# Fitting a nanobody to an ArsR/SmtB transcription factor

One asparagine, on a helix of this bacterial ArsR/SmtB family transcription factor, is the meeting point for the CDR1 and CDR3 loops of our starting nanobody.

The target: MKELLNYTAAINDEVRLQLLAFLHLHKKLCVCELCESFNMIQSRISRHLKILKNANLLISTRNKAYIYYEINYENKHINVFLSLINDFDLKLPKLKKIECKD

The starting nanobody: QVQLVESGGGSVQAGGSLRLSCAASGYTSSIKILGWFRQAPGKEREGVAALVKNSDTTYYADSVKGRFTVSLDNAKNTVYLQMNSLKPEDTALYYCAALLKLTPYPLSKSEVDYWGQGTQVTVSA

Modelled complex:
């Protein structure tokens, strides 16, 4: 029961639902790309990403100066949440691709 | 259920242009991605272009990038394929496709939930 409550708390936010759908659609993205795409400052986006990561819905990797996020497909519950999000008409921003390499 | 009806196919000389239309009807609120596939005689059906309905994100096969443009009129539930600089190798039966799930692979035929009947495009040298 506690694990389920942690998942529901993590997704009880429109931006976090959008981030899940967005990362499912566009795969691995860096924080800068997410900031530009969502038109949000880094501290706000990073807070949302950390909440999702702490709930095991995202994983992060560091490549030099950049932190990348992607859906944690190894989580056995992730497809249930993605399917639930898919059943609703969630509006997503357009990807603003930024070259996030060294 | 979703139904897809293509139109706009025809014959054109190389270098010409055509605009395909696909009107979606039925339970269109379930559609997440609309796209175009094509099948030349003796070849497998391949993805050409796709558009994510709620984000204006588009995908194109490398063979058509810069020549084809996919667009959507949400009010009419109609997806378009503007095909410019047509080549004989673009000759194929073009299918409208609807996907009910978001996916990073919208040009994969295995992700398609509904197909149209197809419209023929013939490009002569």
């Amino acid at each position: 029961m506690k694990e389920l409550l942690n998942y529901t708390a993590a997704i009880n936010d429109e931006v976090r639902l959008q981030l899940l759908a967005f990362l499912h659609l566009h795969k691995k993205l860096c924080v800068c790309e997410l900031c530009e795409s969502f038109n949000m400052i880094q501290s706000r986006i990073s807070r949302h990403l950390k909440i999702l990561k702490n709930a095991n819905l995202l994983i992060s990797t560091r490549n030099k100066a950049y932190i990348y996020y992607e859906i944690n497909y190894e989580n056995k519950h992730i497809n249930v949440f993605l399917s639930l999000i898919n059943d609703f008409d969630l509006k997503l921003p357009k990807l603003k691709k930024i070259e996030c390499k060294d | 259920q979703v139904q897809l009806v293509e139109s706009g196919g025809g014959s054109v000389q190389a270098g010409g242009s055509l605009r395909l239309s696909c009107a979606a009807s039925g339970y269109t609120s379930s559609i997440k991605i609309l796209g175009w596939f094509r099948q030349a005689p003796g070849k497998e059906r391949e993805g050409v272009a796709a558009l994510v309905k709620n984000s204006d994100t588009t995908y194109y096969a490398d063979s058509v990038k810069g020549r084809f443009t996919v667009s959507l009129d949400n009010a009419k539930n109609t997806v378009y394929l503007q095909m410019n600089s047509l080549k004989p190798e673009d000759t194929a039966l073009y299918y409208c496709a609807a996907l009910l799930k978001l996916t990073p692979y919208p040009l994969s035929k295995s992700e398609v939930d509904y197909w149209g009947q197809g419209t023929q495009v013939t490009v002569s040298a």

Every structure here is computed, and every change in binding reflects a prediction model's assessment of the interface, with nothing measured. Numbering runs sequentially along each chain, without an antibody scheme.

That asparagine is the target's Asn86. The binder's Lys32, in CDR1, lies against it, and the backbone of CDR3 hydrogen-bonds to it. CDR2 meets target residues Leu25, His26, Asp89 and Leu92. Each trial mutates the best binder so far, the parent, and is compared with it.

## Across the binding loops

What's the verdict on lysine 32 to phenylalanine in CDR1, with tyrosine 59 to valine in CDR2? Unfavourable, with much weaker predicted binding. In the parent, Lys32 hydrogen-bonds to the target backbone at Asn86 and Phe88, and Tyr59 does so at Leu25. The variant cannot be placed reliably on the target. Neither new side chain can form hydrogen bonds, which may explain the loss, though we cannot divide the blame.

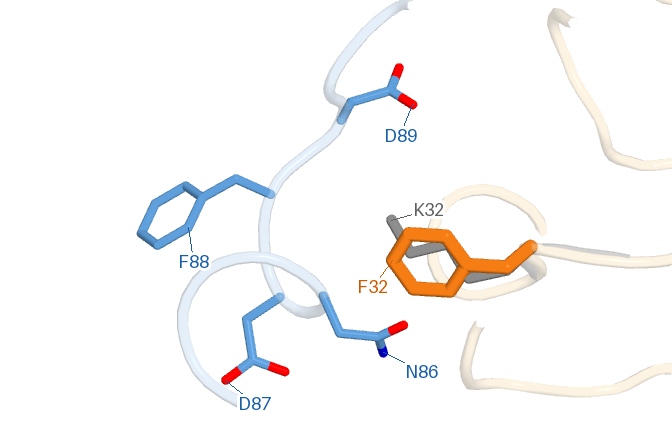
Lysine 32 (gray) to phenylalanine (orange), overlaid on the parent's pose, with target Asn86, Asp87, Phe88 and Asp89 in blue. These views use one predicted model apiece and draw its polar contacts as dashes; only those that persist from model to model count as bonds in the text.

Does threonine 57 to aspartate in CDR2, with tyrosine 105 to tryptophan in CDR3, make this binder stickier? Yes, far stickier in the prediction, and it becomes the parent. Thr57 simply rests against target His26. Asp57 adds hydrogen bonds to that histidine and to the backbone of target Leu95, and lies against target Lys94. A carboxylate plausibly suits this spot, with hydrogen-bond donors and a positive charge nearby.

Meanwhile, position 105 trades packing against target Lys27 for a hydrogen bond from its own backbone, and the binder's Tyr59 shifts its bond from the target's Leu25 backbone to His26. The gain belongs to the mutations as a pair.

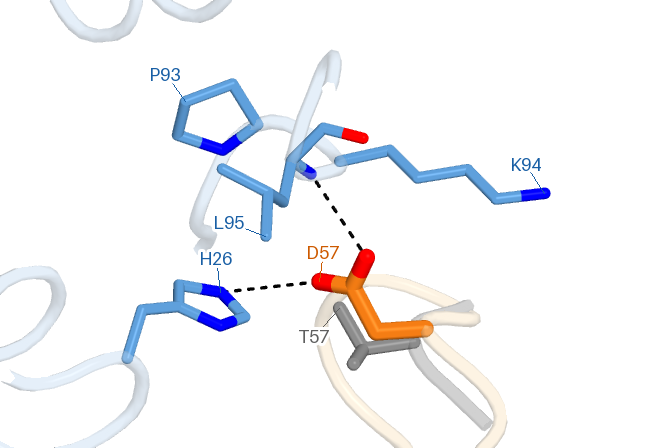
Threonine 57 to aspartate, with target His26, Pro93, Lys94 and Leu95.

What does aspartate 57 to phenylalanine do to the interaction? It is predicted to loosen it greatly, leaving no dependable bound arrangement. A phenyl ring cannot reproduce the aspartate's hydrogen bonds to target His26 and Leu95, which suggests that they matter.

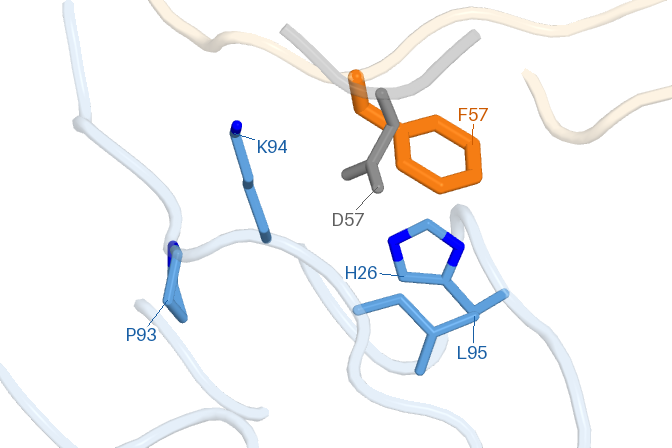
Aspartate 57 to phenylalanine, with target His26, Pro93, Lys94 and Leu95.

## CDR3 and the edges of the site

How does leucine 102 to arginine fare? Badly: modelled binding is much weaker. The parent's Leu102 uses its backbone to hydrogen-bond to target His24 and Asn86. Arginine has the same backbone, yet the variant finds no convincing pose. Perhaps its charge sits poorly near the target's nonpolar Ala21, Ile85 and Leu92.

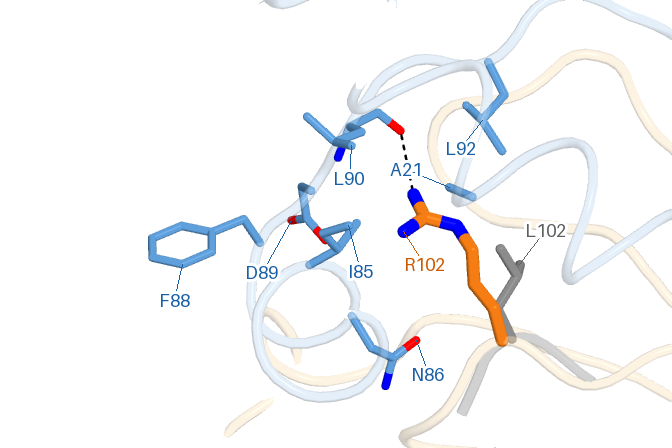
Leucine 102 to arginine, with target residues including Ala21, Ile85, Asn86 and Leu92.

Does leucine 102 to histidine make the binder stickier? No, it is predicted to be far less sticky. The pose becomes uncertain, and with it the backbone bonds to target His24 and Asn86. Histidine is shorter than arginine and often neutral, so polarity may be their shared drawback.

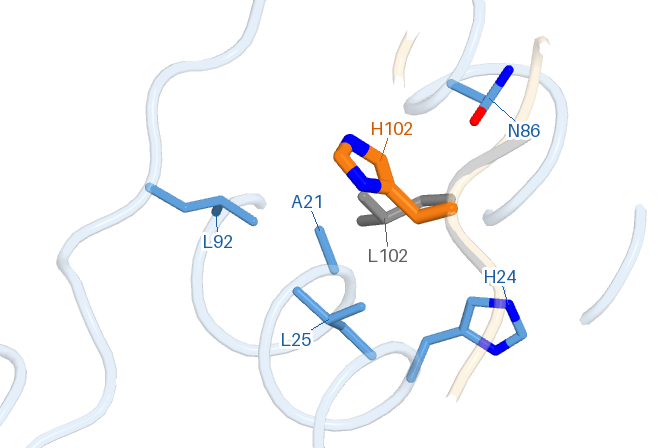
Leucine 102 to histidine, overlaid on the parent's pose, with target Ala21, His24, Leu25, Asn86 and Leu92.

What happens to the interaction with aspartate 56 to asparagine in CDR2 and proline 106 to glutamate in CDR3? It loosens sharply in the model, which cannot settle on a placement. Asp56 only grazes target Lys94, as Pro106 does target Lys27, so the contacts explain little. Losing proline's rigidity or aspartate's charge could be responsible.

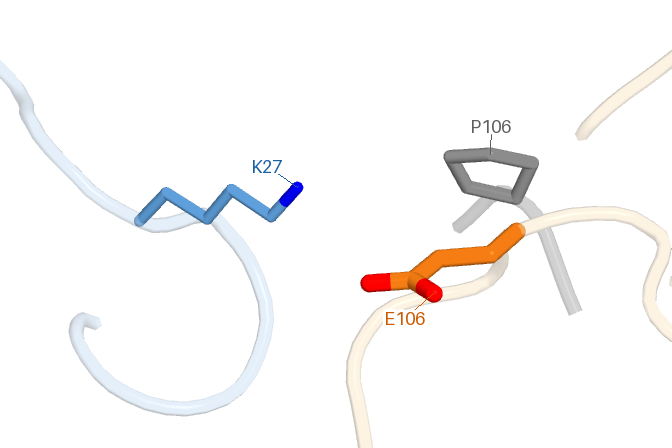
Proline 106 to glutamate, with target Lys27.

## CDR2 beside the target's Leu92

What's the verdict on asparagine 54 to proline with tyrosine 59 to glutamine? Favourable: predicted binding improves, and both mutations go forward. In the parent, Asn54 hydrogen-bonds to the backbone of target Leu90. Pro54 instead nestles against target Leu92, with a hydrogen bond between their backbones. Gln59 gives up the tyrosine's bond to target His26 and scarcely reaches it. Proline's nonpolar ring may suit the leucine and steady the loop, but its share of the gain is not isolated.

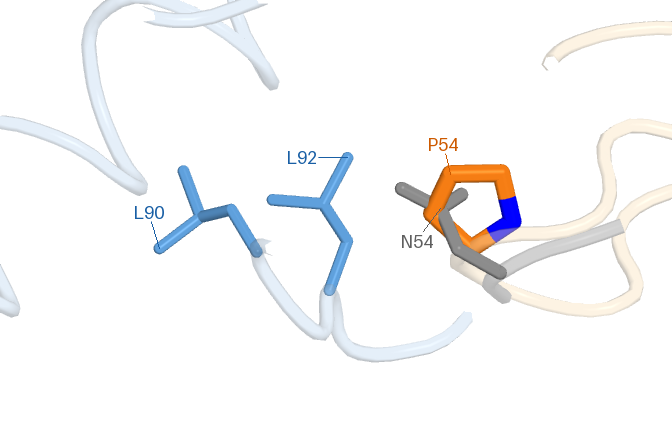
Asparagine 54 to proline, with target Leu90 and Leu92.

Does serine 55 to threonine give a stickier binder? No, the prediction is a far less sticky one, with no trustworthy pose. Ser55 sits against target Leu92. Threonine keeps the hydroxyl and adds only a methyl group, so this position may have no room for a branch.

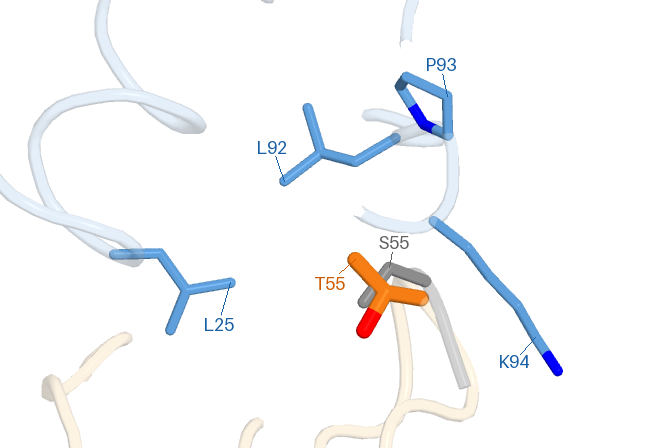
Serine 55 to threonine, with target Leu25, Leu92, Pro93 and Lys94.

## CDR3 against the target's helices

What does leucine 102 to lysine do to the interaction? It loosens the computed interaction severely. Where the parent bonds to target His24 and Asn86, this variant has no reliable placement. Lysine offers a hydrocarbon stem, but its charged tip is probably costly to remove from water.

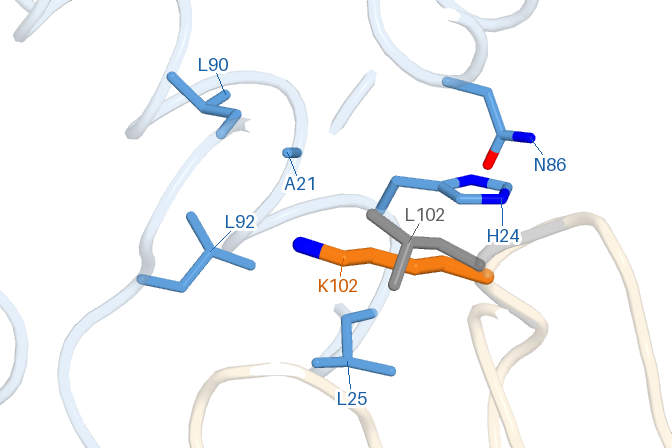
Leucine 102 to lysine, overlaid on the parent's pose, with target residues including Ala21, His24, Asn86 and Leu92.

How should we judge serine 29 to arginine in CDR1, with leucine 102 to asparagine? Unfavourably: expected binding is much weaker, and the pose is unresolved. Ser29 only brushes target Asp89, whereas Leu102 bonds to target His24 and Asn86. Asparagine fits the pattern of polar side chains faring poorly at 102, although Arg29 may contribute.

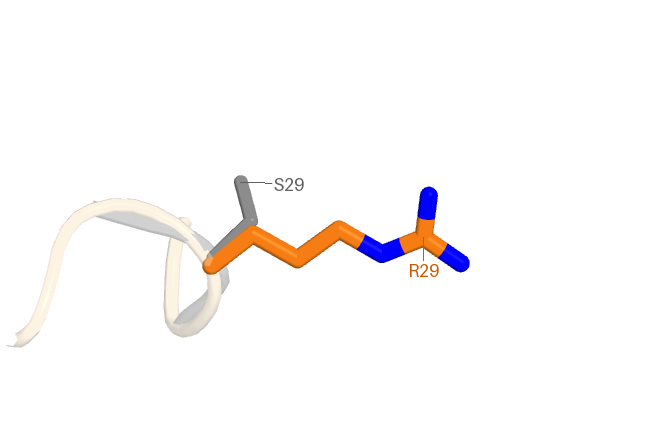
Serine 29 to arginine, overlaid on the parent's pose, with no target residue close enough to draw.

Does leucine 102 to phenylalanine make the binder stickier? Yes, it is predicted to be stickier, and it becomes the parent. Phe102 keeps the backbone bonds to target His24 and Asn86 and adds packing against target Ala21, Ile85 and Leu92. This mutation stands alone, so it earns the credit, probably because a larger nonpolar ring fills the hydrophobic patch better.

The rest of the binder adjusts. Pro54 shifts its packing from target Leu92 to Lys91, and Pro104 leaves target Lys27 and meets His24. The backbone of Asp56 gains a hydrogen bond to target Lys94, while that of Leu100 loses its bond to target Asn86.

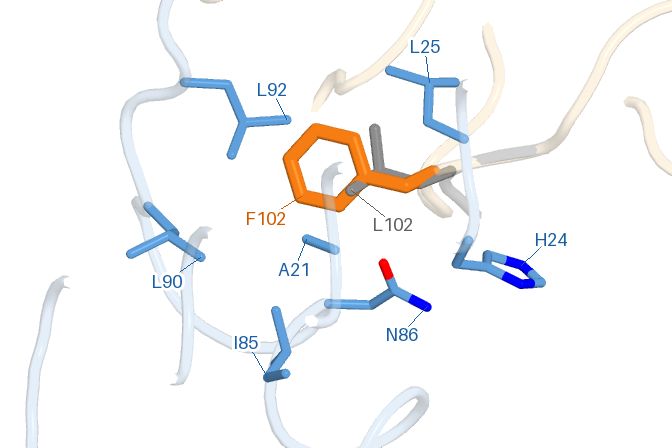
Leucine 102 to phenylalanine, with target residues including Ala21, His24, Ile85, Asn86 and Leu92.

## The face shared by CDR2 and CDR3

What do aspartate 57 to glutamate and proline 104 to leucine do to the interaction? They loosen it greatly in the prediction, and no clear pose emerges. The parent's Asp57 fits among target His26, Lys94 and Leu95, while Pro104 rests on target His24 and Leu25. Glutamate keeps the charge but may reach too far, and leucine may relax CDR3. Either could account for the result.

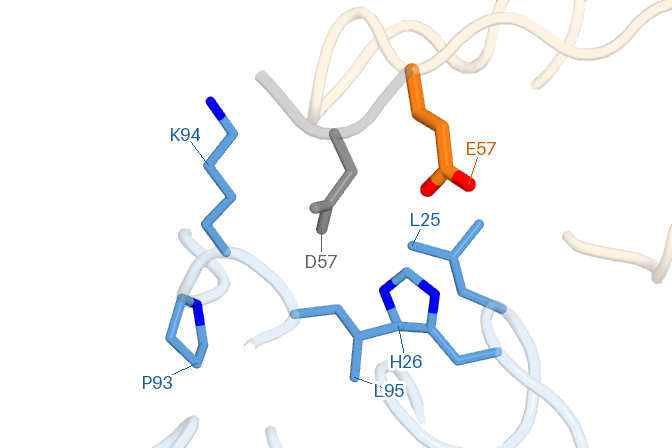
Aspartate 57 to glutamate, with target Leu25, His26, Pro93, Lys94 and Leu95.

What's the verdict on aspartate 57 to threonine with phenylalanine 102 to leucine? Unfavourable, with far weaker modelled binding. Both positions return to their starting residues. Thr57 loses the bonds to target His26 and Leu95 and only skims Lys94. Leu102 keeps its backbone bonds but lacks the ring's packing. Pro54 regains its contacts with target Leu92, and Leu100 its bond to target Asn86, while Lys32 loses its bond to target Phe88. The recovered contacts apparently do not compensate.

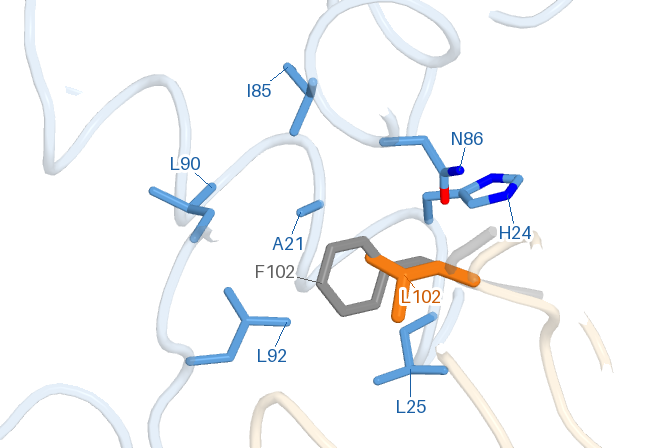
Phenylalanine 102 to leucine, with target residues including Ala21, His24, Ile85, Asn86 and Leu92.

Do valine 52 to glycine and proline 54 to leucine make the binder stickier? No, it is computed to be much less sticky and cannot be positioned with confidence. Val52 normally leans on target Leu25, and Pro54 on target Lys91. Glycine removes a packing side chain, and both mutations free the backbone, so CDR2 may hold its shape less well.

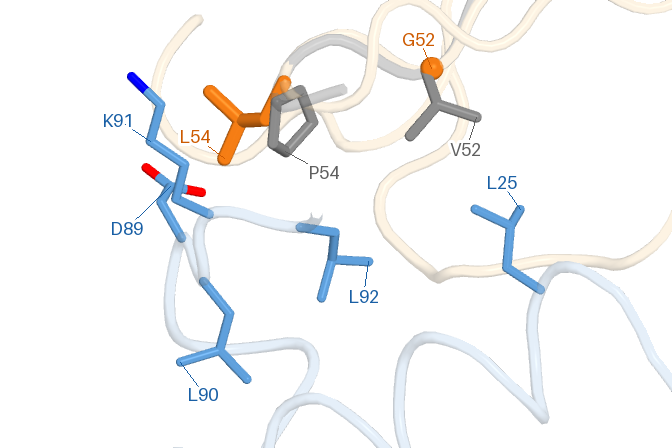
Proline 54 to leucine and valine 52 to glycine, with target Leu25 and Asp89 through Leu92.

How does the interaction respond to aspartate 57 to glutamine with tryptophan 105 to aspartate? It is predicted to loosen markedly, leaving the pose in doubt. Glutamine brings extra length and no charge to target His26 and Lys94, a plausible mismatch. Trp105 bonds to target Lys27 through its own backbone, so that contact says little about the cost of losing the ring.

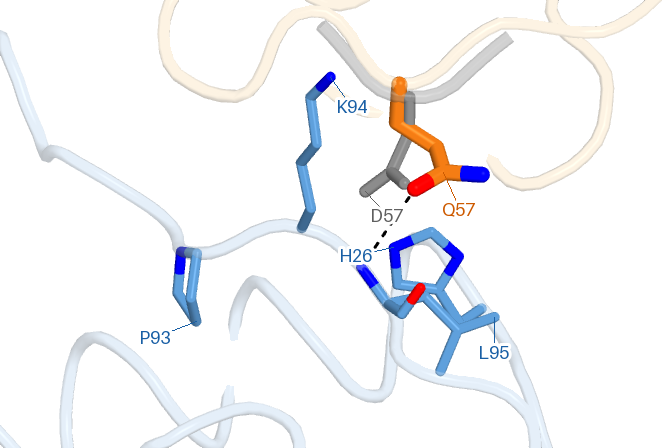
Aspartate 57 to glutamine, with target His26, Pro93, Lys94 and Leu95.

How do leucine 100 to phenylalanine and lysine 101 to glutamine fare? Poorly, with much weaker predicted binding and no credible placement. In the parent, Leu100 hardly meets target Asn86, while Lys101 lies against it. Changing both might displace the neighbouring Phe102, but these contacts do not establish a cause.

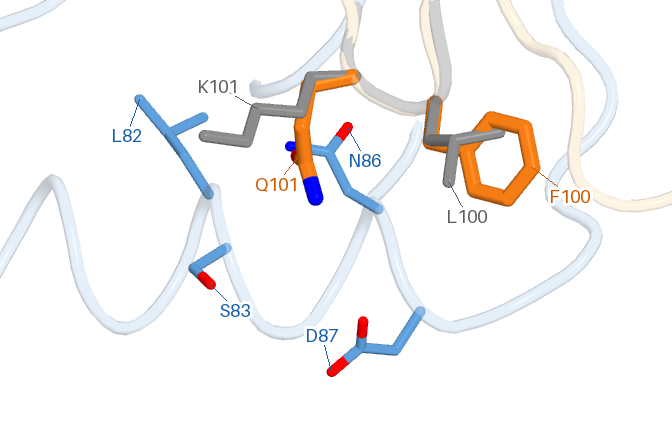
Lysine 101 to glutamine and leucine 100 to phenylalanine, overlaid on the parent's pose, with target Leu82, Ser83, Asn86 and Asp87.

Is the binder stickier with proline 54 to methionine and leucine 100 to tyrosine? No, it is far less sticky in the model, despite new contacts. Met54 trades target Lys91 for Leu90 and Leu92, bonding backbone to backbone with the latter. Tyr100's backbone bonds to target Asn86, and Phe102 gains packing against target His24, Leu82 and Asn86.

However, Lys32 loses its bond to target Phe88, Asp56 its bond to target Lys94, and Asp57 its packing against target Leu95. Those losses, or a more flexible CDR2, may outweigh the additions.

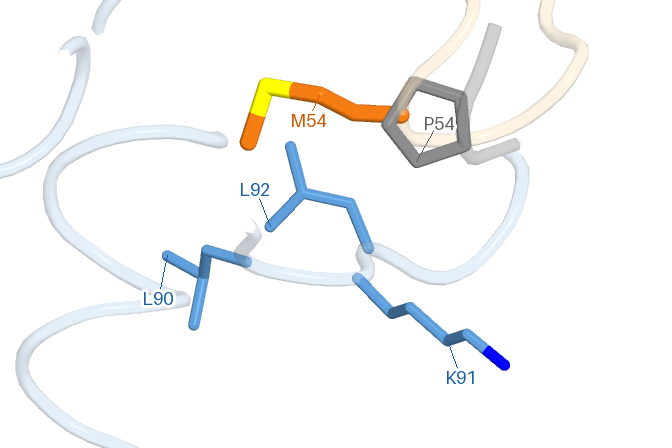
Proline 54 to methionine, with target Leu90, Lys91 and Leu92.

What does aspartate 57 to tryptophan do to the interaction? It loosens the predicted interaction greatly. Trp57 still lies against target His26, Lys94 and Leu95, but makes none of the aspartate's hydrogen bonds. The binder's backbone also loses bonds from Asp56 to target Lys94 and from Trp105 to target Lys27. Packing alone seems a poor substitute for a small, charged acceptor here.

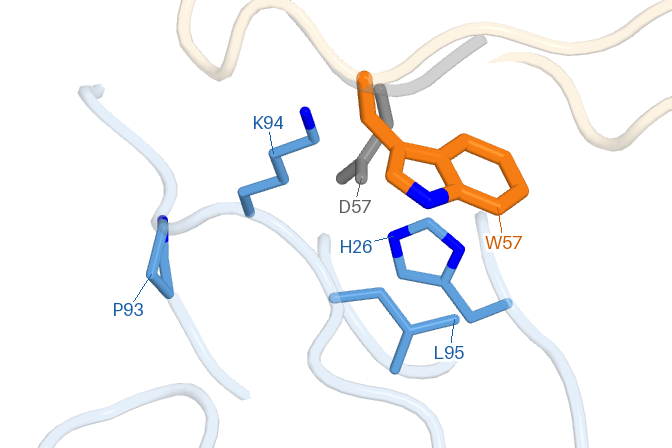
Aspartate 57 to tryptophan, with target His26, Pro93, Lys94 and Leu95.

## The whole interface

The best design carries Pro54, Asp57, Gln59, Phe102 and Trp105. It is predicted to bind far better than the starting nanobody, and its interface is modelled with confidence.

Its sequence: QVQLVESGGGSVQAGGSLRLSCAASGYTSSIKILGWFRQAPGKEREGVAALVKPSDDTQYADSVKGRFTVSLDNAKNTVYLQMNSLKPEDTALYYCAALLKFTPWPLSKSEVDYWGQGTQVTVSA

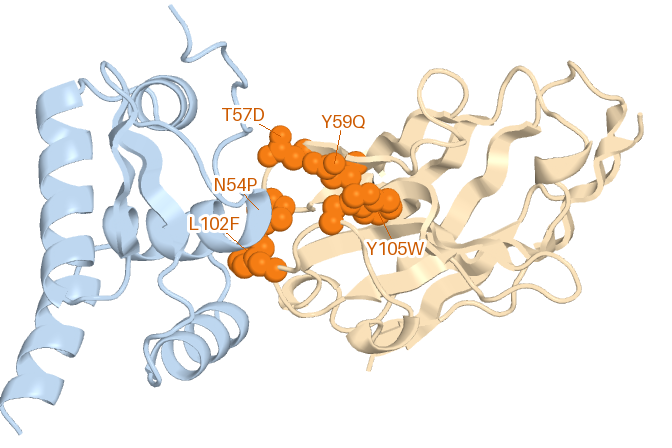
The final complex, with the target pale blue, the binder pale orange and the side chains that differ from the start as orange spheres.

So what does this target want from a binder? The predictions favour a large nonpolar ring at binder position 102, against target Ala21, Ile85 and Leu92, with its backbone bonded to target His24 and Asn86. At binder position 57 they favour a short, acidic side chain that hydrogen-bonds to target His26 and the Leu95 backbone, beside Lys94. Single mutations support both preferences, as well as keeping a small serine at 55.

Around these, the favoured binder keeps Lys32 and Lys101 against target Asn86, Val52 against target Leu25, and prolines at 54 and 104. The evidence for these is softer, as it is for Gln59 and Trp105, because each position changes only alongside another.

The predictions argue against polar or charged side chains at 102, aromatic bulk at 57 and branching at 55. They also discourage gaining extra packing at the expense of the hydrogen bonds made by CDR1 and CDR2.